# Reading a nanobody's interface with a DUF86 protein

The surface this nanobody covers is mostly helical: a patch of leucines, isoleucines and aromatic rings edged with charged residues, with a short loop on one side and the end of the chain on the other. It belongs to a DUF86 domain-containing protein from Bacteroidota. All structures and outcomes here are computed, and none comes from an experiment.

Target sequence: MSERNLSLLLTDIKVSIEKILEYTAGMTFESYEADSKTKDAVERNFEIIGEAASRITDDFKKLHPSVEWRIIKGLPEFYYSRIFWHQ

Starting nanobody: QVQLQESGGGLVQAGGSLRLSCATSTHLSSNYFVAWFRQAPGKEREFVAVLNLRGGRTDYANSVKNRFTISRDNAKNTVYLQMNSLKPEDTAVYYCAADKRPLYYLVSDLLDNWGQGTQVTVSS

Predicted structure:
Amino acid sequence: MSERNLSLLLTDIKVSIEKILEYTAGMTFESYEADSKTKDAVERNFEIIGEAASRITDDFKKLHPSVEWRIIKGLPEFYYSRIFWHQ
Amino acid sequence: QVQLQESGGGLVQAGGSLRLSCATSTHLSSNYFVAWFRQAPGKEREFVAVLNLRGGRTDYANSVKNRFTISRDNAKNTVYLQMNSLKPEDTAVYYCAADKRPLYYLVSDLLDNWGQGTQVTVSS
């Protein structure tokens, strides 16, 4: 894996996290569930994160503990159960 | 803007305990988290523990789970990291960070408010 390719994948993860937080700012869970457009946009960014993380090898993940790969792997479940739910 | 200062590091033998402190210059509102990271020589900073100030929820890296405990004392504007059963691989500079943007601790490059660090050395 090239350094440039790794940098692009890490940028996708960072940007998509920022978008998820931006899109859901100020929403309740009830308003989110009723907003299919925002829900689709958020789910697309979870997919981008998952696709980017899947292209990074386990050996590279071990060298980059600055990302919490365990939580990134299950980020949608983590976000809905821990962050968004407790607004 | 909020200033963070770590303290409590030192030299300890394996199996020993230390308590680190992260003092904040002002009271942090409930929408903050405080997280501990550590950095061994030649390695990137790695996540250790996080405390969400709303509700007191915590999470830990697998390597420290059941040995380390993050907590806070609201009266003193201080977050603690109690480190028990220390191992030589816990040797690192420990940093605290604080932010209002949930999920930012998952990618430490997103964090921009760090303390200066405190050295922990665990001898065999």

Residues are numbered sequentially along each chain, not by an antibody scheme. Each variant changes the nanobody and is compared with the working design, the best so far.

## 1. What does R54E/V107I/D109A do to the starting design?

Computed binding goes down sharply, and no reliable pose emerges. In the starting binder, CDR3's Val107 rests against target Lys14 and Val67, Asp109 forms a salt bridge with Lys14, and CDR2's Arg54 only grazes the target's tail. Alanine cannot keep that bridge, but either other change could also be responsible.

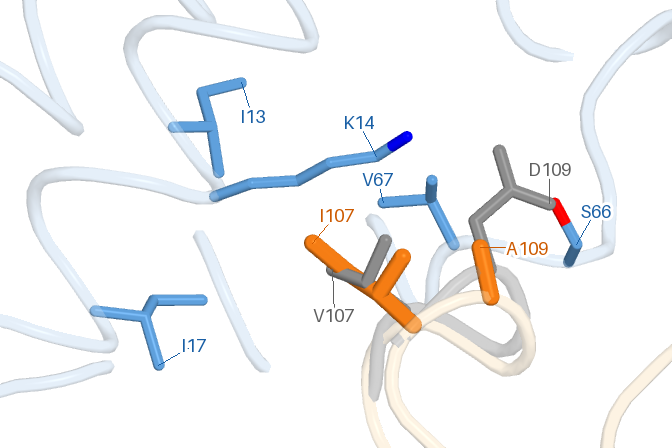
V107I and D109A near target Lys14 and Val67, with old side chains gray, new ones orange and target residues blue. These views use one predicted model apiece and draw its polar contacts as dashes; the discussion ignores those that don't recur across predictions.

## 2. How does CDR3 take P102Y/L103I?

The variant ranks far worse, with no dependable pose. Binder Pro102 touches target Ile83, while Leu103 nestles among Leu21, Leu75, Phe78, Tyr79 and Ile83. Isoleucine branches closer to the backbone and may fit this hydrophobic patch poorly, or losing proline may loosen the loop.

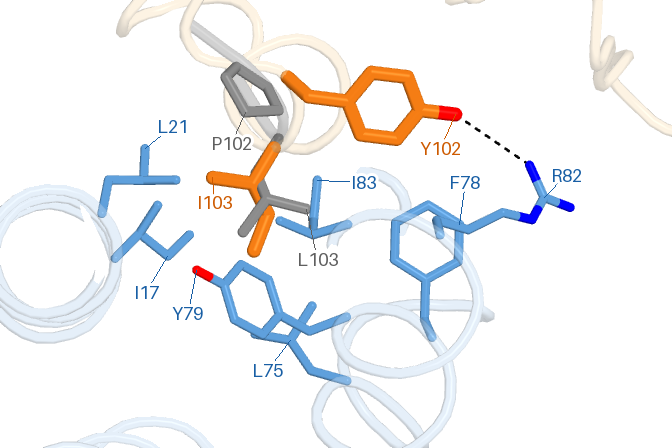
L103I and P102Y beside target Leu21, Leu75, Phe78, Tyr79 and Ile83.

## 3. What about P102N/L103G at the same positions?

It scores far below the starting design and cannot be placed confidently. Glycine removes the binder side chain that fills the patch around target Leu21 and Tyr79, and both changes free up the backbone, plausibly a costly combination.

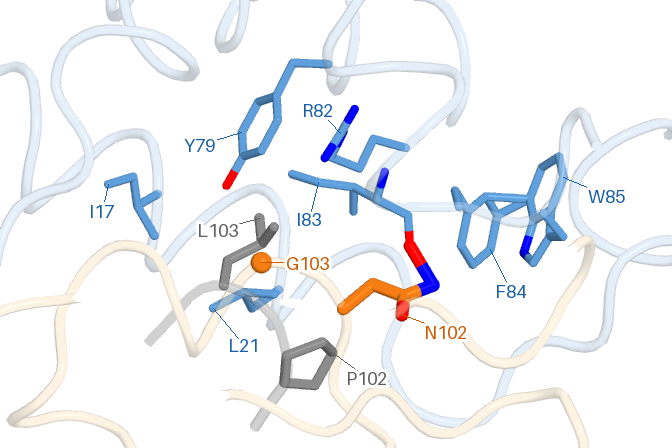
L103G and P102N near target Leu21, Tyr79 and Ile83.

## 4. Where does R57H/D59V/L106V lead?

This is expected to be a much weaker binder, and its pose is uncertain. In the starting CDR2, Arg57 hydrogen-bonds to the backbone of target Arg82, and Asp59 pairs with target Arg70. CDR3's Leu106 lies against target Glu68, Ile71 and Ile72. Valine cannot supply Asp59's charge or Leu106's reach, though the effects can't be separated.

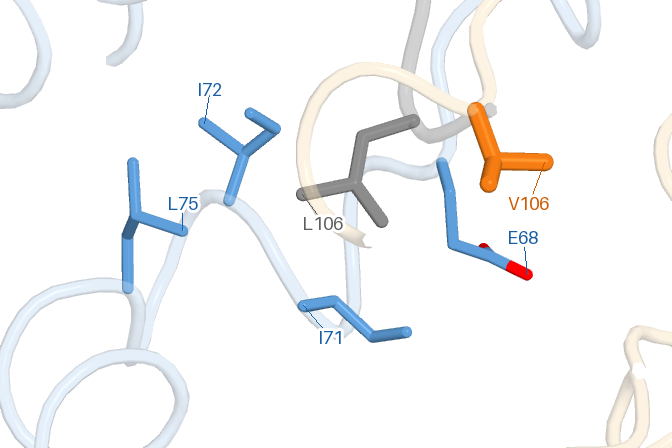
L106V laid onto the earlier pose, with target Glu68, Ile71, Ile72 and Leu75.

## 5. What happens with R101N/Y104R?

Computed binding goes up, and this becomes the working design. Binder Asn101 settles against target Leu21, which arginine only brushed. Arg104 keeps the tyrosine's contact with Leu21 but gives up Ile17 and Glu18. Elsewhere, binder Phe33 gains target Ile83, Phe84 and His86, while Leu103 loses Leu75 and Phe78. The benefit may come from this broader resettling.

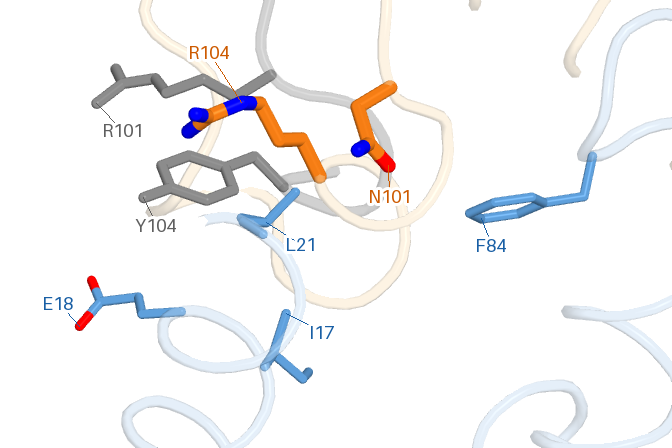
Y104R and R101N near target Ile17, Glu18 and Leu21.

## 6. How does V50G/N101I/R104Q compare?

It ranks far worse, without a trustworthy pose. The changes replace binder Asn101 and Arg104, both touching target Leu21, and Val50, which hardly reaches target Ile83. Glycine at 50 might undermine the nanobody's own packing, but the contacts don't identify a cause.

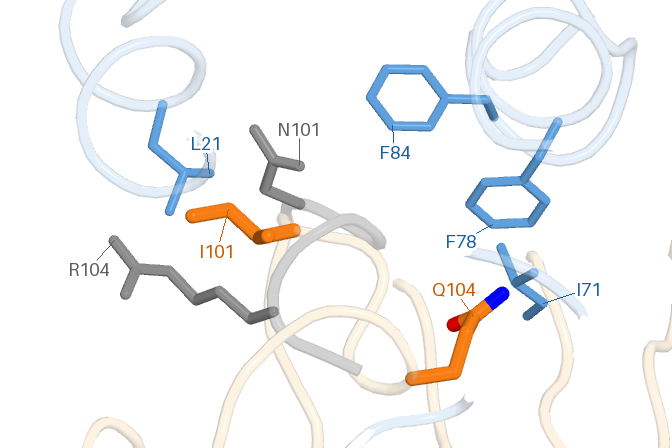
N101I and R104Q laid onto the earlier pose, near target Leu21 and Phe78.

## 7. What follows from N31L/S108R/L110Y?

Computed binding drops a long way, and the pose shifts. Binder Arg108 adds a hydrogen bond to target Pro65's backbone, and Tyr110 adds bonds to Glu18 and Lys14's backbone. However, CDR1's residue 31 loses its backbone bond to target His86, and binder Phe33 leaves Ile83, Phe84 and His86. The gains on one side may pull the binder off the other.

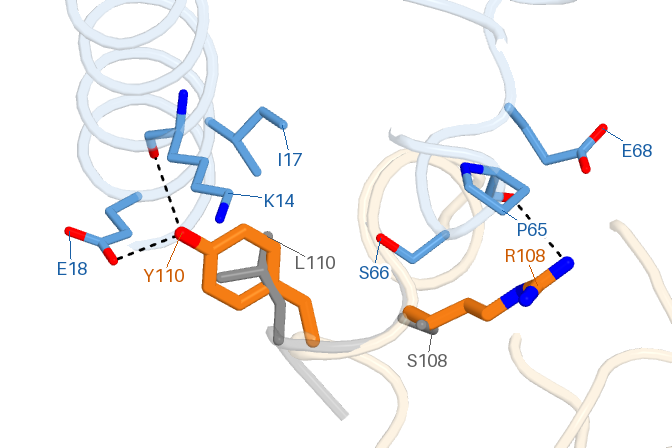
L110Y and S108R with target Lys14, Glu18, Pro65 and Ser66.

## 8. What is the effect of P102A/L106S?

The pair scores far below the working design, and no convincing pose forms. Binder Pro102 has been resting on target Phe78 and Phe84, and Leu106 on Ile17, Ile71 and Ile72. Alanine and serine offer less hydrophobic surface, which probably leaves these residues poorly covered.

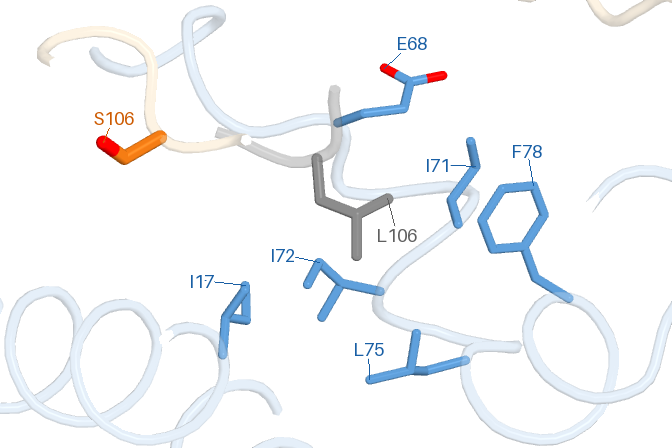
L106S laid onto the earlier pose, among target Ile17, Glu68, Ile71 and Ile72.

## 9. How does S30E/R54Y/L110M fare?

It ranks worse. Binder Glu30 stays peripheral, Tyr54 touches target His86 as arginine did, and Met110 adds target Lys14 to leucine's contacts with Ile17 and Glu18. Binder Phe33 loses target Ile83 and Phe84, but other contacts appear, so the decline has no clear explanation.

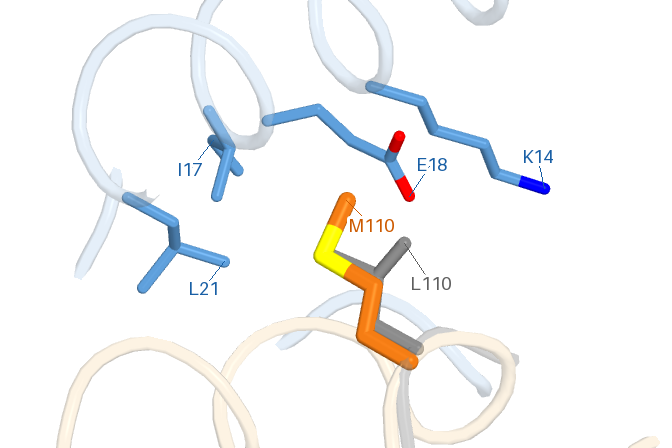
L110M beside target Lys14, Ile17 and Glu18.

## 10. What does R57Q/D109S change?

Computed binding stays about level, and the working design is kept. Binder Gln57 lets go of target Arg82 and Ile83, ending a close approach of like charges, while Ser109 forfeits the salt bridge to target Lys14. Relief and loss may cancel, or neither may matter much.

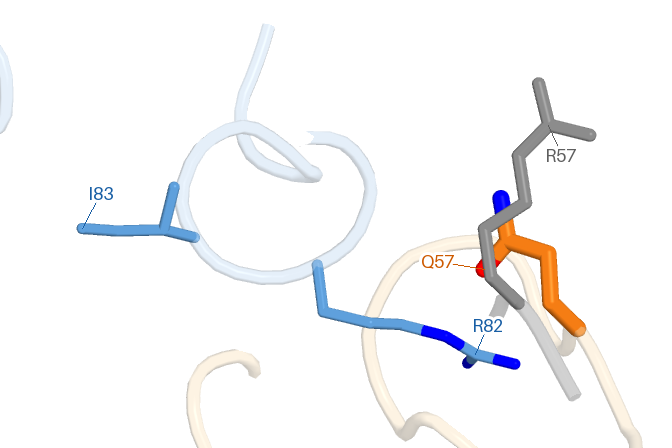
R57Q near target Arg82 and Ile83.

## 11. And R57Q as part of N31Q/N52P/R57Q?

This variant scores above the working design and replaces it. Binder Gln31 and Pro52 give up hydrogen bonds to target His86, and residue 52 also loses one to Ile83's backbone, leaning on Trp85 instead. Gln57 removes the positive charge beside target Arg82. Binder Tyr105 and Leu106 gain target Phe78, although Phe33 loses its contacts. Better packing and less repulsion may together outweigh the lost bonds.

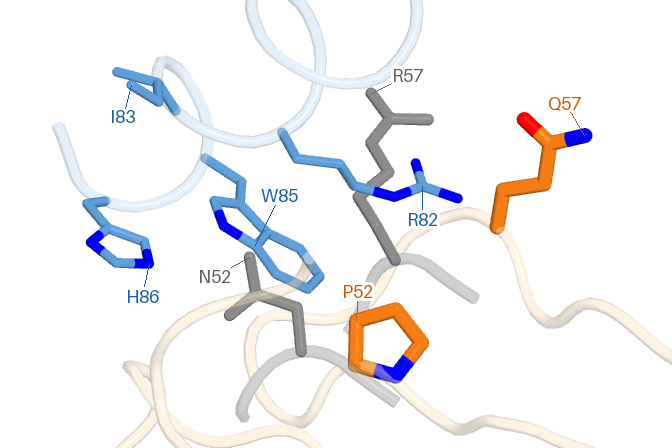
N52P and R57Q with target Arg82, Ile83, Trp85 and His86.

## 12. Where does Q57K/K100R/P102V land?

Computed binding goes down. Binder Lys57 puts positive charge back beside target Arg82, and Arg100 makes no lasting contact. Val102 keeps target Phe78 but trades Arg82 and Trp85 for Ile83. Renewed repulsion is a plausible contributor, though it is not tested alone.

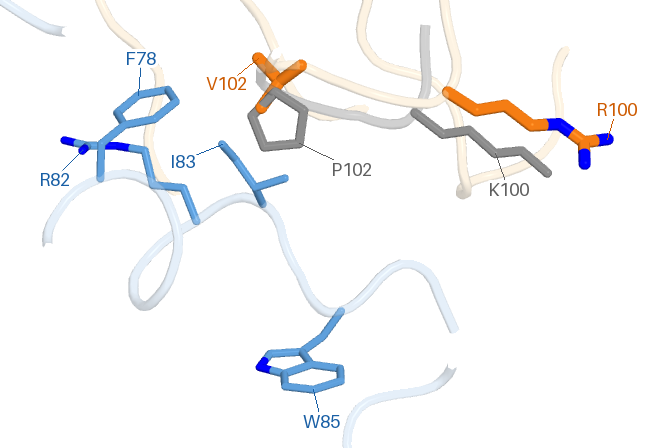
P102V and K100R near target Phe78, Arg82, Ile83 and Trp85.

## 13. What comes of P52N/P102N/R104Y?

The result is expected to be a far weaker binder. Binder Asn52 still touches target Trp85, and Tyr104 reaches Glu18 as well as Leu21. Asn102 hydrogen-bonds to target Arg82's backbone but loses Phe78, while binder Asn101 slips off Leu21. A small polar residue at 102 may suit these aromatic surroundings poorly.

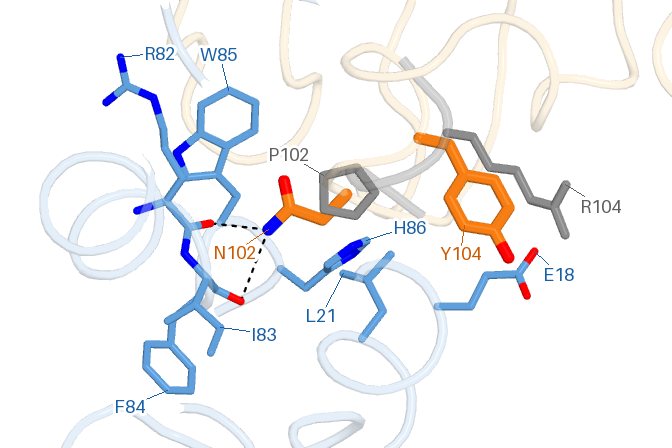
P102N and R104Y with target Glu18, Leu21, Arg82 and Trp85, the old binder laid onto the new pose.

## 14. How does the interface respond to P52W/P102W?

The variant ranks better and is carried forward. Binder Trp52 covers target His86 as well as Trp85, and Trp102 exchanges Phe78 and Trp85 for Tyr79 and His86 while keeping Arg82. Binder Arg104 leaves target Leu21 for a salt bridge with Glu18, and Asp59 loses its bridge to Arg70. Broad rings seem to suit this aromatic end of the target, with credit going to the pair.

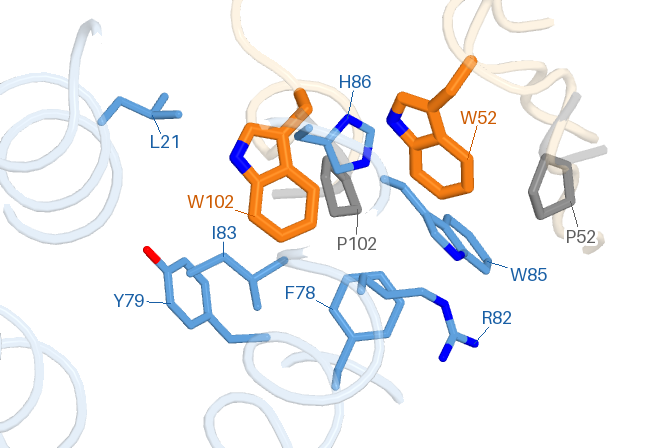
P102W and P52W among target Tyr79, Arg82, Trp85 and His86.

## 15. What does W52S/S108N do?

Computed binding falls steeply. Binder Ser52 has no steady hold on target Trp85 or His86, and Trp102 loses Tyr79. Asn108 adds a hydrogen bond to target Ser66, and binder Asp59 regains Arg70, but these apparently cannot make up for the lost aromatic packing.

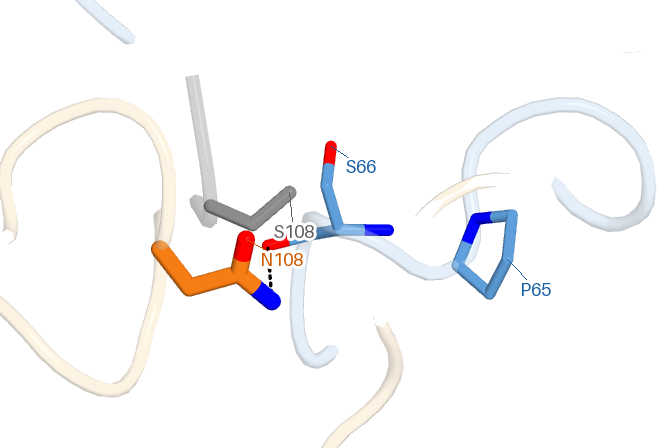
S108N beside target Pro65 and Ser66.

## 16. How does N101I/R104K/Y105T rank?

It ranks far worse, with no reliable pose. In the working design, Asn101 touches target Leu21, Arg104 pairs with Glu18, and Tyr105 only skims Ile71 and Phe78. Lysine keeps the charge, so charge at 104 is not enough to rescue this combination. N101I also appears in variant 6, making it suspect without isolating it.

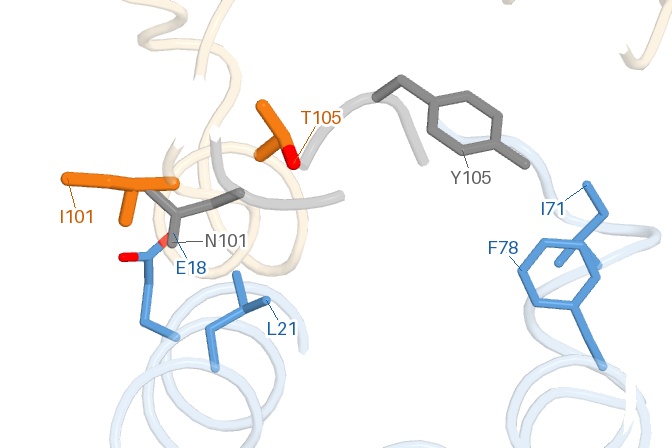
N101I and Y105T laid onto the earlier pose, near target Leu21, Ile71 and Phe78.

## What this target wants

The best design is variant 14, which carries N31Q/N52W/R57Q/R101N/P102W/Y104R relative to the start. It ranks far better than the starting nanobody, and its interface is predicted with confidence.

Final nanobody: QVQLQESGGGLVQAGGSLRLSCATSTHLSSQYFVAWFRQAPGKEREFVAVLWLRGGQTDYANSVKNRFTISRDNAKNTVYLQMNSLKPEDTAVYYCAADKNWLRYLVSDLLDNWGQGTQVTVSS

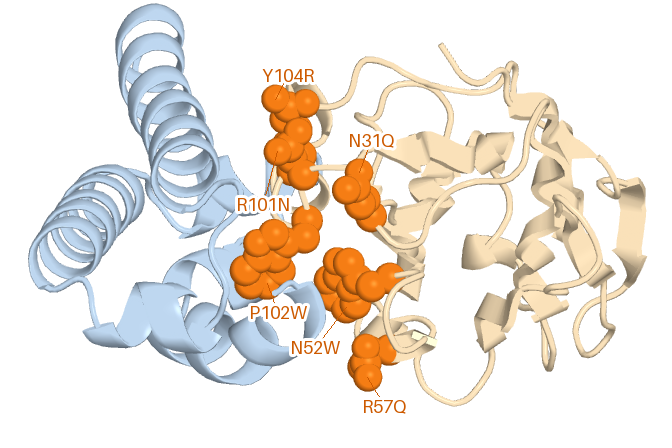
The final complex, with the target pale blue, the binder pale orange and side chains that differ from the start as orange spheres.

The predictions favor a hydrophobic center in CDR3, with binder Leu103 against target Leu21 and Tyr79, and Leu106 against Ile71 and Ile72. They favor tryptophans at binder 52 and 102 over the target's Tyr79, Arg82, Trp85 and His86, along with a neutral glutamine at 57.

Along the target's first helix, the favored design sets Asn101 on Leu21, Arg104 opposite Glu18 and Asp109 opposite Lys14, with Val107 and Leu110 packing nearby. The Lys14 salt bridge may be dispensable, since one variant loses it and holds level. Binder Ser108 and framework residues 44 to 47 hold the target loop from His64 to Glu68, partly through backbone hydrogen bonds.

Because changes always come in groups, these preferences are inferences. The predictions argue against shrinking the leucines at 103 and 106, putting small polar residues in place of the tryptophans, using isoleucine at 101, returning positive charge to 57, and gaining hydrogen bonds at the expense of hydrophobic packing.